The binder, a nanobody (VHH), covers a largely helical, strongly acidic face of an acyl carrier protein from Desulfuromonadales, together with an adjoining loop. Exposed hydrophobic side chains lie among the carboxylates of this surface.

Target sequence: MTTHSFAKDIDETTENHQRITKRFVQILNEQWGIDKEKVSGESYFLRDFGADSLDVIELVMALEEDFDIEIYDAEWEKITTVNSVIELIIDKEDRRYYRLY

Starting nanobody sequence: EVQLVESGGGQVETGGSLRLSCQASGSTFSIRHMAWFRQRPGKEREFVATIKMSSGRTTYGSSVKGRFTISRDNAKSTVYLQMNSLKPEDTAVYYCYAYIGRRSSWGQGTQVTVSS

Residues are numbered sequentially along each chain, not by an antibody scheme. All structures and effects reported here come from computation, so they are plausible predictions that no experiment has checked.

At the start, binder framework residues F37, F47 and W106 cover target L54, I57 and W76. Y97 and Y99 of CDR3 lie over target E58, M61 and A62, while R32 and H33 of CDR1 meet the same helix around target E65. R57 of CDR2 reaches target E70 in the loop. Each round modifies the parent, meaning the best design so far.

Round 1 makes the substitution S104->P in CDR3, and predicted affinity decreases. The serine only grazes target E58, yet the proline variant cannot be placed on the target with confidence. With so little direct contact at stake, the cost may come from proline restricting the CDR3 backbone. The starting design remains the parent.

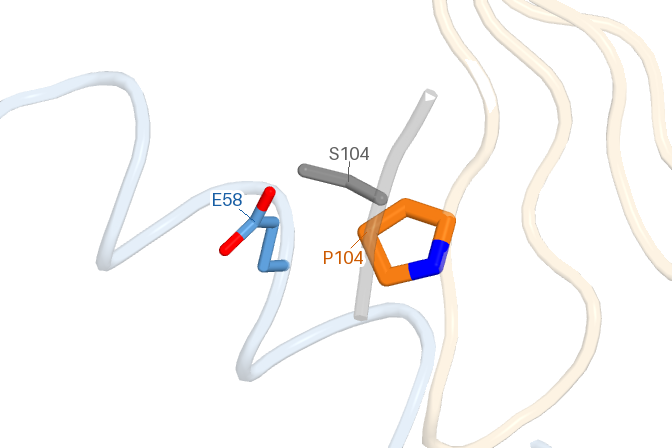
S104->P beside target E58, with the old side chain in gray, the new one in orange and target residues in blue. The close-ups each come from a single predicted structure, whose polar contacts are dashed; some don't hold up in repeat predictions, and the text doesn't count them.

In round 2, R57->F in CDR2 gives a large predicted gain. The arginine contacts only target E70, with which it forms a salt bridge. The phenylalanine lies against target E64, E70, I71 and Y72, and binder S55 gains a hydrogen bond to E70. Broad packing by a ring appears to suit this loop better than an exposed ion pair does. The variant becomes the parent.

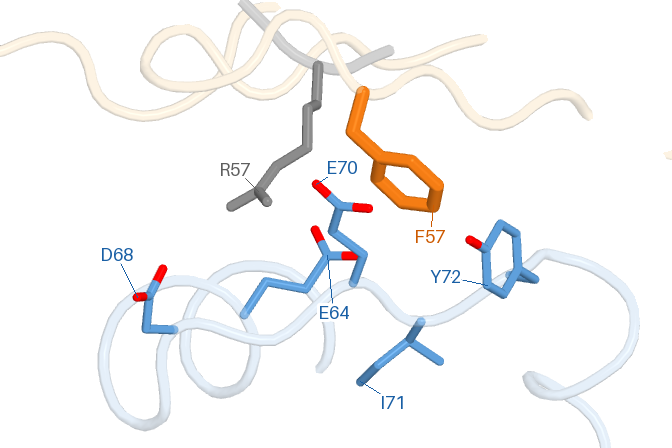
R57->F among target E64, D68, E70, I71 and Y72.

Round 3 tests Y99->F in CDR3, and predicted affinity is essentially unchanged. Without its hydroxyl, the ring still rests on target M61 and A62 but no longer reaches E65. That contact seems to matter little in this background, and the parent keeps its tyrosine.

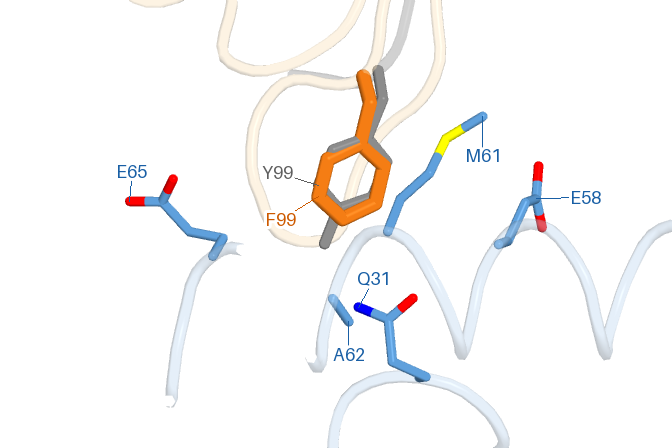
Y99->F with target Q31, E58, M61, A62 and E65.

With H33->N in CDR1, round 4 yields a poorer predicted binder. The histidine packs against target M61 and E65 and hydrogen-bonds to E64 and E65, whereas the shorter asparagine retains only M61. Binder R32 gains a salt bridge to target E65, but binder K52 loses its bonds to target E64 and D68, and F57 also parts from E64. The histidine, which is retained, may therefore help seat CDR2 as well.

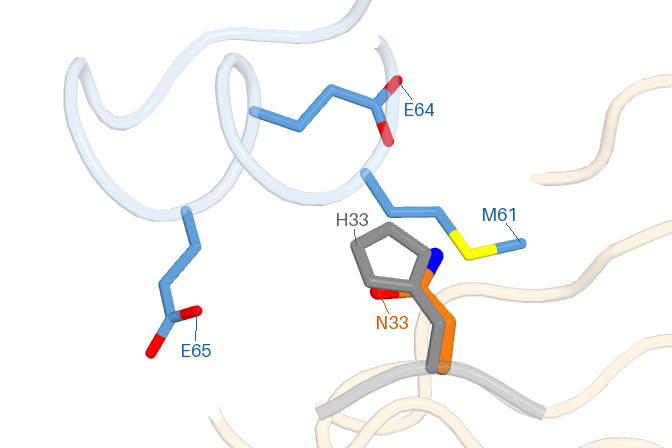
H33->N facing target M61, E64 and E65.

Round 5 introduces Y97->W in CDR3, and predicted affinity falls. Both rings contact target E58 and M61, but only tyrosine hydrogen-bonds to E58. Binder K52 also loses its hydrogen bonds to the target backbone at E64 and I69. The larger ring probably cannot make up for a well-placed hydroxyl, and Y97 stays.

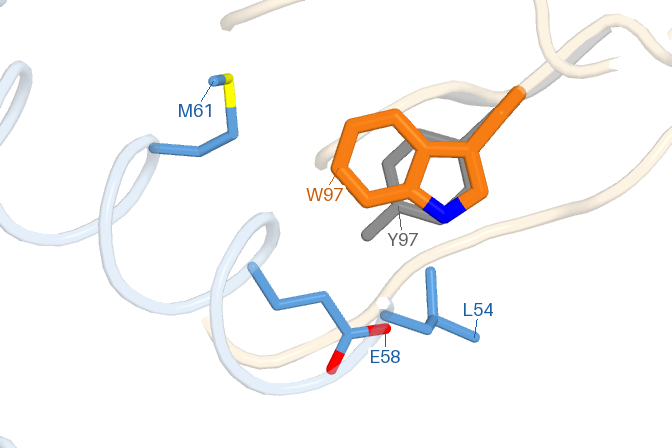
Y97->W near target L54, E58 and M61.

Round 6 makes K52->R in CDR2, and predicted affinity rises. The lysine bonds to the backbone of target E64 and I69 and pairs with D68. The arginine gives up I69, keeps the other interactions and adds salt bridges to target E65 and E70, while binder T59 settles against target Y72. The broad guanidinium group likely spans this acidic cluster better than an amine can. R52 joins F57 in the parent.

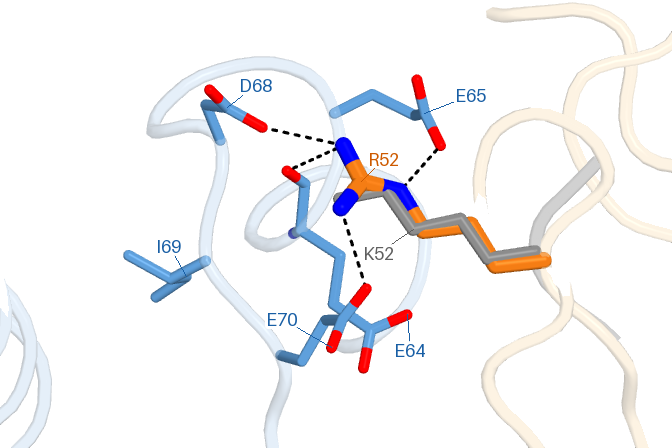
K52->R among target E64, E65, D68, I69 and E70.

In round 7, R52->N produces a large predicted loss. The short, neutral side chain makes no lasting contact, forfeiting the arginine's salt bridges and backbone hydrogen bond. Binder H33 and S55 lose hydrogen bonds to target E65 and E70, respectively, and binder F57 leaves target E64. Length and positive charge here seem to support the surrounding interface. The parent is unchanged.

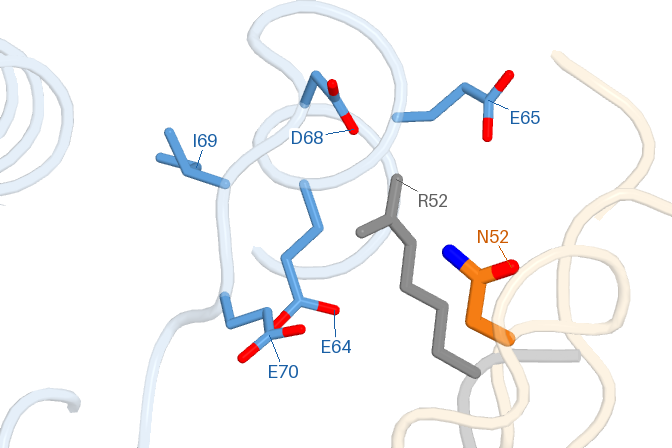
R52->N with target E64, E65, D68, I69 and E70.

Round 8 combines R32->K in CDR1 with R102->L and S104->R in CDR3, and predicted affinity holds about level. K32 leans on target E65 as the arginine does. L102 stays against target E30 without the salt bridge, while R104 replaces a glancing contact with a salt bridge to target E58 and a hydrogen bond to Q31. The effects may cancel or may each be small, and the combination is not adopted.

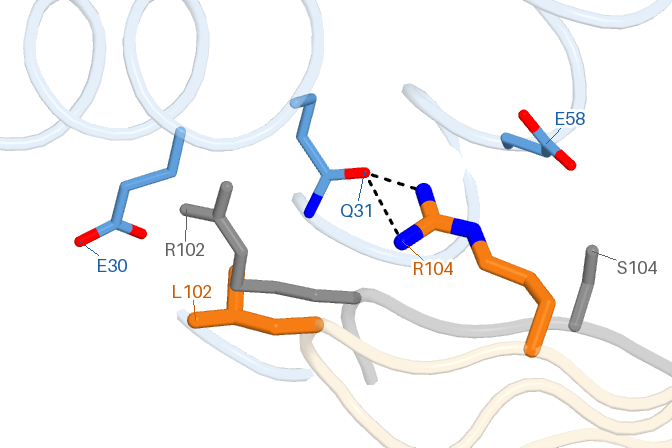
R102->L and S104->R beside target E30, Q31 and E58.

Round 9 tries G101->Y in CDR3, with no clear predicted gain or loss. The glycine has no persistent contact, whereas the tyrosine reaches target E65, and binder Y99 gains a hydrogen bond to target Q31. The contacts do not explain why these additions bring no benefit. G101 is kept.

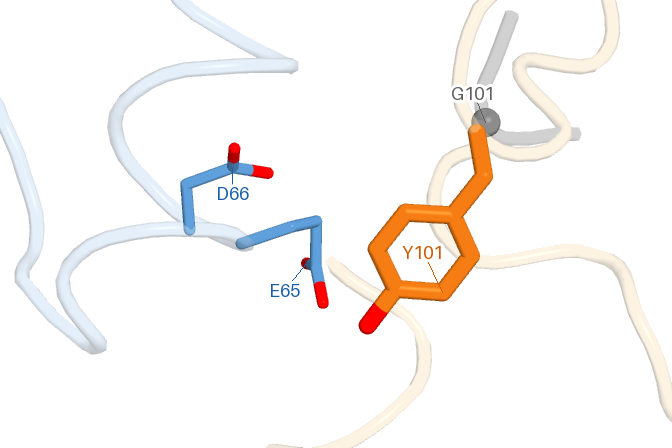
G101->Y near target E65 and D66.

Round 10 joins F57->L in CDR2 to Y99->W and R102->E in CDR3, and predicted affinity falls sharply. No reliable binding arrangement emerges, so the new contacts are unknown. The changes remove the ring on the target loop, enlarge the one over target M61 and A62, and put a negative charge where arginine paired with target E30. Lost packing and repulsion are plausible causes, but no single substitution can be blamed. The parent stands.

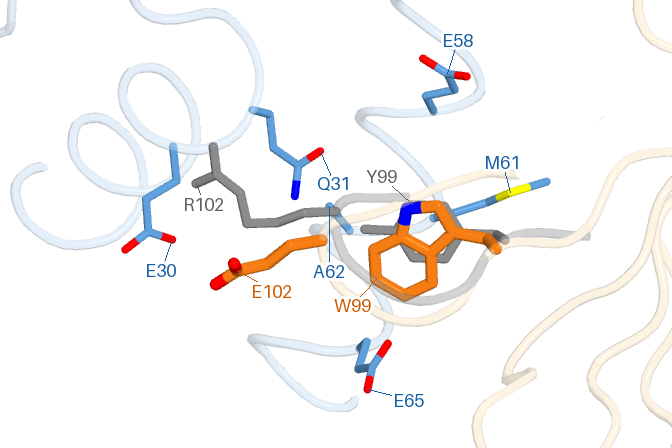
Y99->W and R102->E with target E30, Q31, E58, M61, A62 and E65.

In round 11, F57->S makes a far poorer predicted binder. Serine hydrogen-bonds to target E70 but abandons the ring's packing across E64, E70, I71 and Y72. Binder T50 gains contact with target W76 and binder R52 shifts toward target E64 and E70, while both R52 and H33 lose their bonds to target E65. As in round 2, a polar link to E70 seems worth much less than aromatic coverage, and F57 remains.

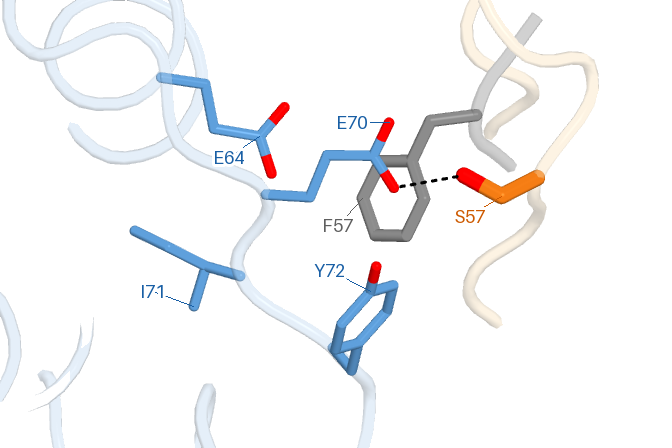
F57->S against target E64, E70, I71 and Y72.

Round 12 brings together R52->S and T59->L in CDR2 and S104->M in CDR3, and the result is far inferior by the score. In the parent, R52 engages the acidic cluster, T59 touches target Y72 and W76, and S104 brushes target E58. The variant's placement is too uncertain to assign contacts. Removing the arginine could account for the loss, given round 7, although the other changes may contribute. None is kept.

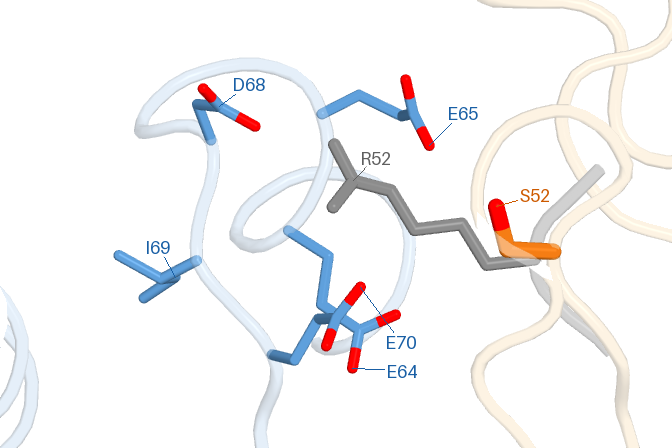
R52->S, with the variant overlaid on the parent's pose, near target E64, E65, D68, I69 and E70.

Round 13 applies T59->E in CDR2 with Y99->R and G101->T in CDR3, and predicted affinity decreases greatly. E59 keeps target Y72 and trades W76 for packing and a backbone hydrogen bond at D73. R99 keeps target M61, loses A62 and bonds to Q31 and E65, which T101 just reaches. Binder R52 now pairs with target E64 but loses its backbone hydrogen bond and its bridges to E65 and D68. That disruption, the missing ring or the added acid could each be responsible. The set is discarded.

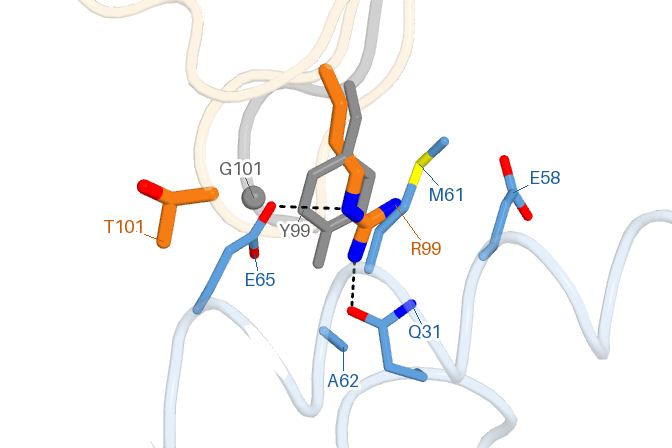
Y99->R and G101->T with target Q31, E58, M61, A62 and E65.

Round 14 tests R102->L alone, and predicted affinity stays about the same. Leucine preserves the packing against target E30 without the salt bridge, and binder Y99 gains a hydrogen bond to target Q31. The ion pair thus appears dispensable, although the parent keeps R102.

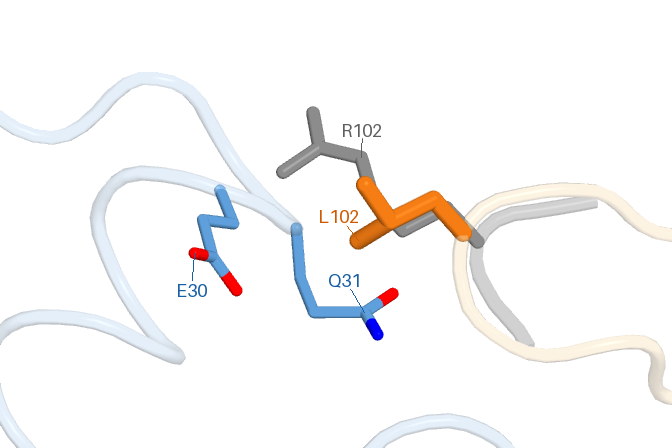
R102->L beside target E30 and Q31.

Round 15 repeats Y99->F, now in the presence of R52, and the result is a predicted loss. Either ring contacts target M61 and A62, but binder T59 loses its contact with target Y72. The local contacts do not explain the difference from round 3, which suggests that even a conservative change depends on its background. The substitution is dropped.

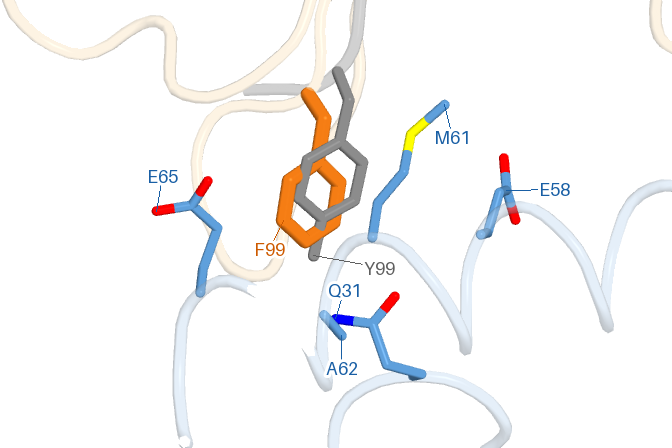
Y99->F near target Q31, E58, M61, A62 and E65.

In round 16, Y99->W, I100->L and R102->L are made together in CDR3, and predicted affinity increases. Tryptophan extends the tyrosine's footprint on target M61 and A62 to E58 and E65. Position 100 has no stable contact before or after, and L102 rests on target E30 without a salt bridge. The backbone of binder G101 gains a hydrogen bond to target Q31, and binder R52 adds packing against target E65, though R52 and S55 lose their bonds to target E70.

Because R102->L alone is neutral, the wider ring is a plausible source of the gain, but its effect is not isolated. W99 also occurs in round 10, where the loss may therefore reflect its companions. All three substitutions pass into the parent.

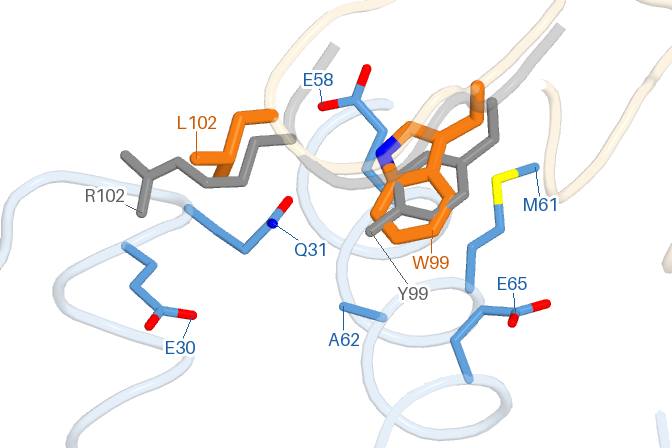
Y99->W and R102->L with target E30, Q31, E58, M61, A62 and E65.

Round 17 returns to H33->N on this parent, and predicted affinity falls again. Histidine lies against target M61, E64 and E65 and hydrogen-bonds to E65 and the M61 backbone, while asparagine keeps only the M61 packing. Binder R52 gains a hydrogen bond to the backbone of target I69 but no longer packs against E65. In both backgrounds the imidazole's mix of packing and hydrogen bonding appears valuable, and H33 stays.

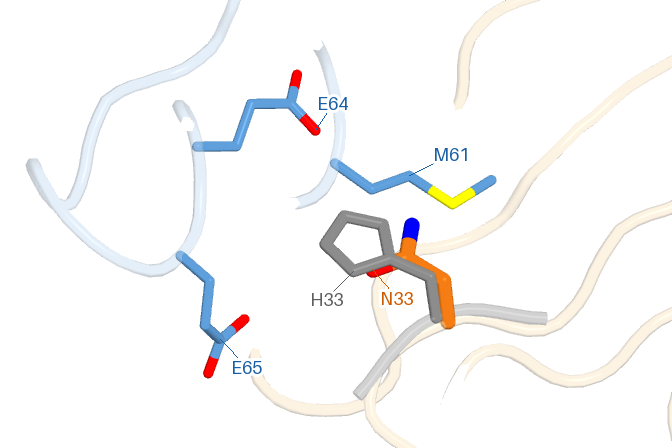
H33->N beside target M61, E64 and E65.

Round 18 makes R32->V in CDR1, and the variant is inferior by the score. Valine still touches target E65, but binder W99 loses that residue and binder G101 loses its hydrogen bond to target Q31. The branched side chain may act indirectly, by disturbing how CDR3 sits. The parent is retained.

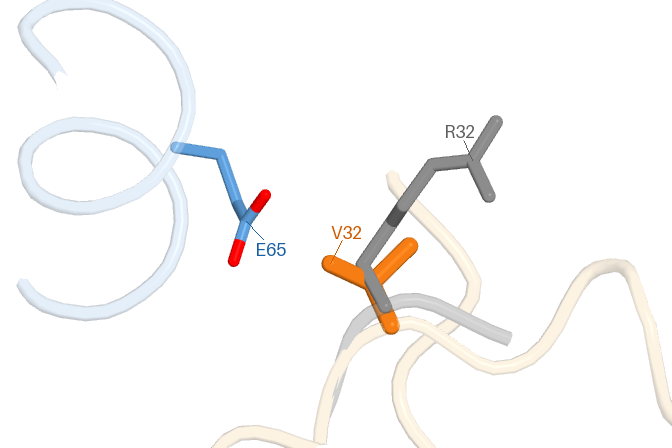
R32->V next to target E65.

In round 19, R32->P leaves predicted affinity roughly where it was. Proline maintains the contact with target E65, and only the packing of binder R52 against that residue is lost. Since proline is also uncharged, loss of charge alone is unlikely to explain the valine result. R32 is kept.

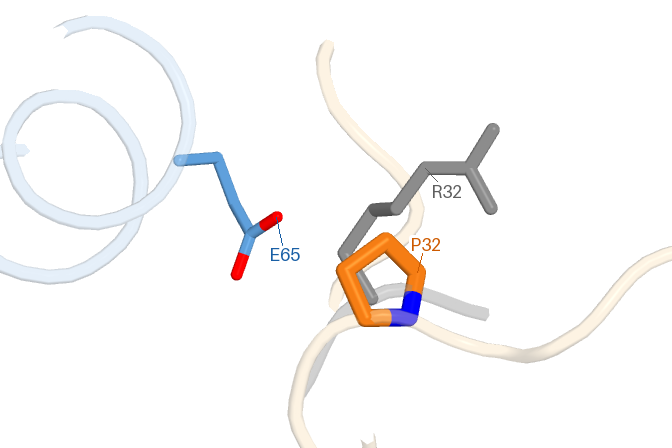
R32->P next to target E65.

The best design overall is that of round 16, which carries K52->R, R57->F, Y99->W, I100->L and R102->L. It is a far better predicted binder than the starting nanobody, and its interface is modelled with confidence.

Final nanobody sequence: EVQLVESGGGQVETGGSLRLSCQASGSTFSIRHMAWFRQRPGKEREFVATIRMSSGFTTYGSSVKGRFTISRDNAKSTVYLQMNSLKPEDTAVYYCYAWLGLRSSWGQGTQVTVSS

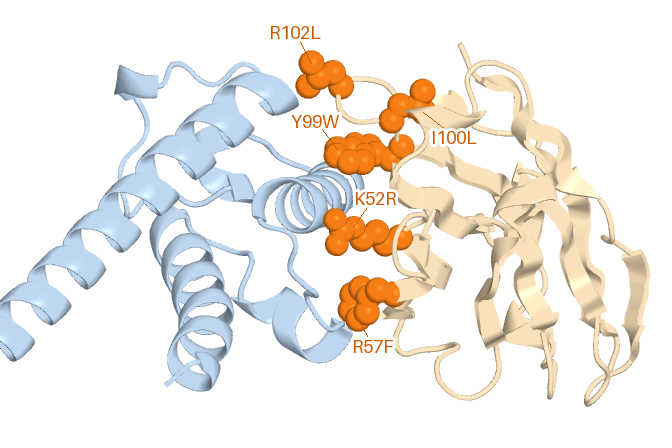
The final complex, with the target in pale blue, the binder in pale orange and side chains that differ from the start as orange spheres.

Against this target, the predictions favor aromatic packing combined with precisely placed positive charge. In CDR2, they call for phenylalanine at 57, spread over target E64 and E70 to Y72, and arginine at 52, reaching target E65, D68 and the E64 backbone. Around target M61, they favor histidine at binder position 33, tyrosine at 97 with its hydrogen bond to target E58, and a large ring at 99, probably tryptophan. Binder F37, F47 and W106 cover the hydrophobic patch, and binder T59, Y60 and K65 meet target D73, although none of these is tested alone. Binder position 102 accepts leucine as readily as arginine, and 32 tolerates proline.

The predictions disfavor short polar residues at binder positions 33, 52 and 57, tryptophan at 97, valine at 32 and proline at 104, while phenylalanine at 99 is neutral at best. Added glutamates are suspect, though they appear only alongside other changes. Acidic as the target is, a salt bridge does not by itself assure a predicted gain, and the largest step forward comes from exchanging one for a ring.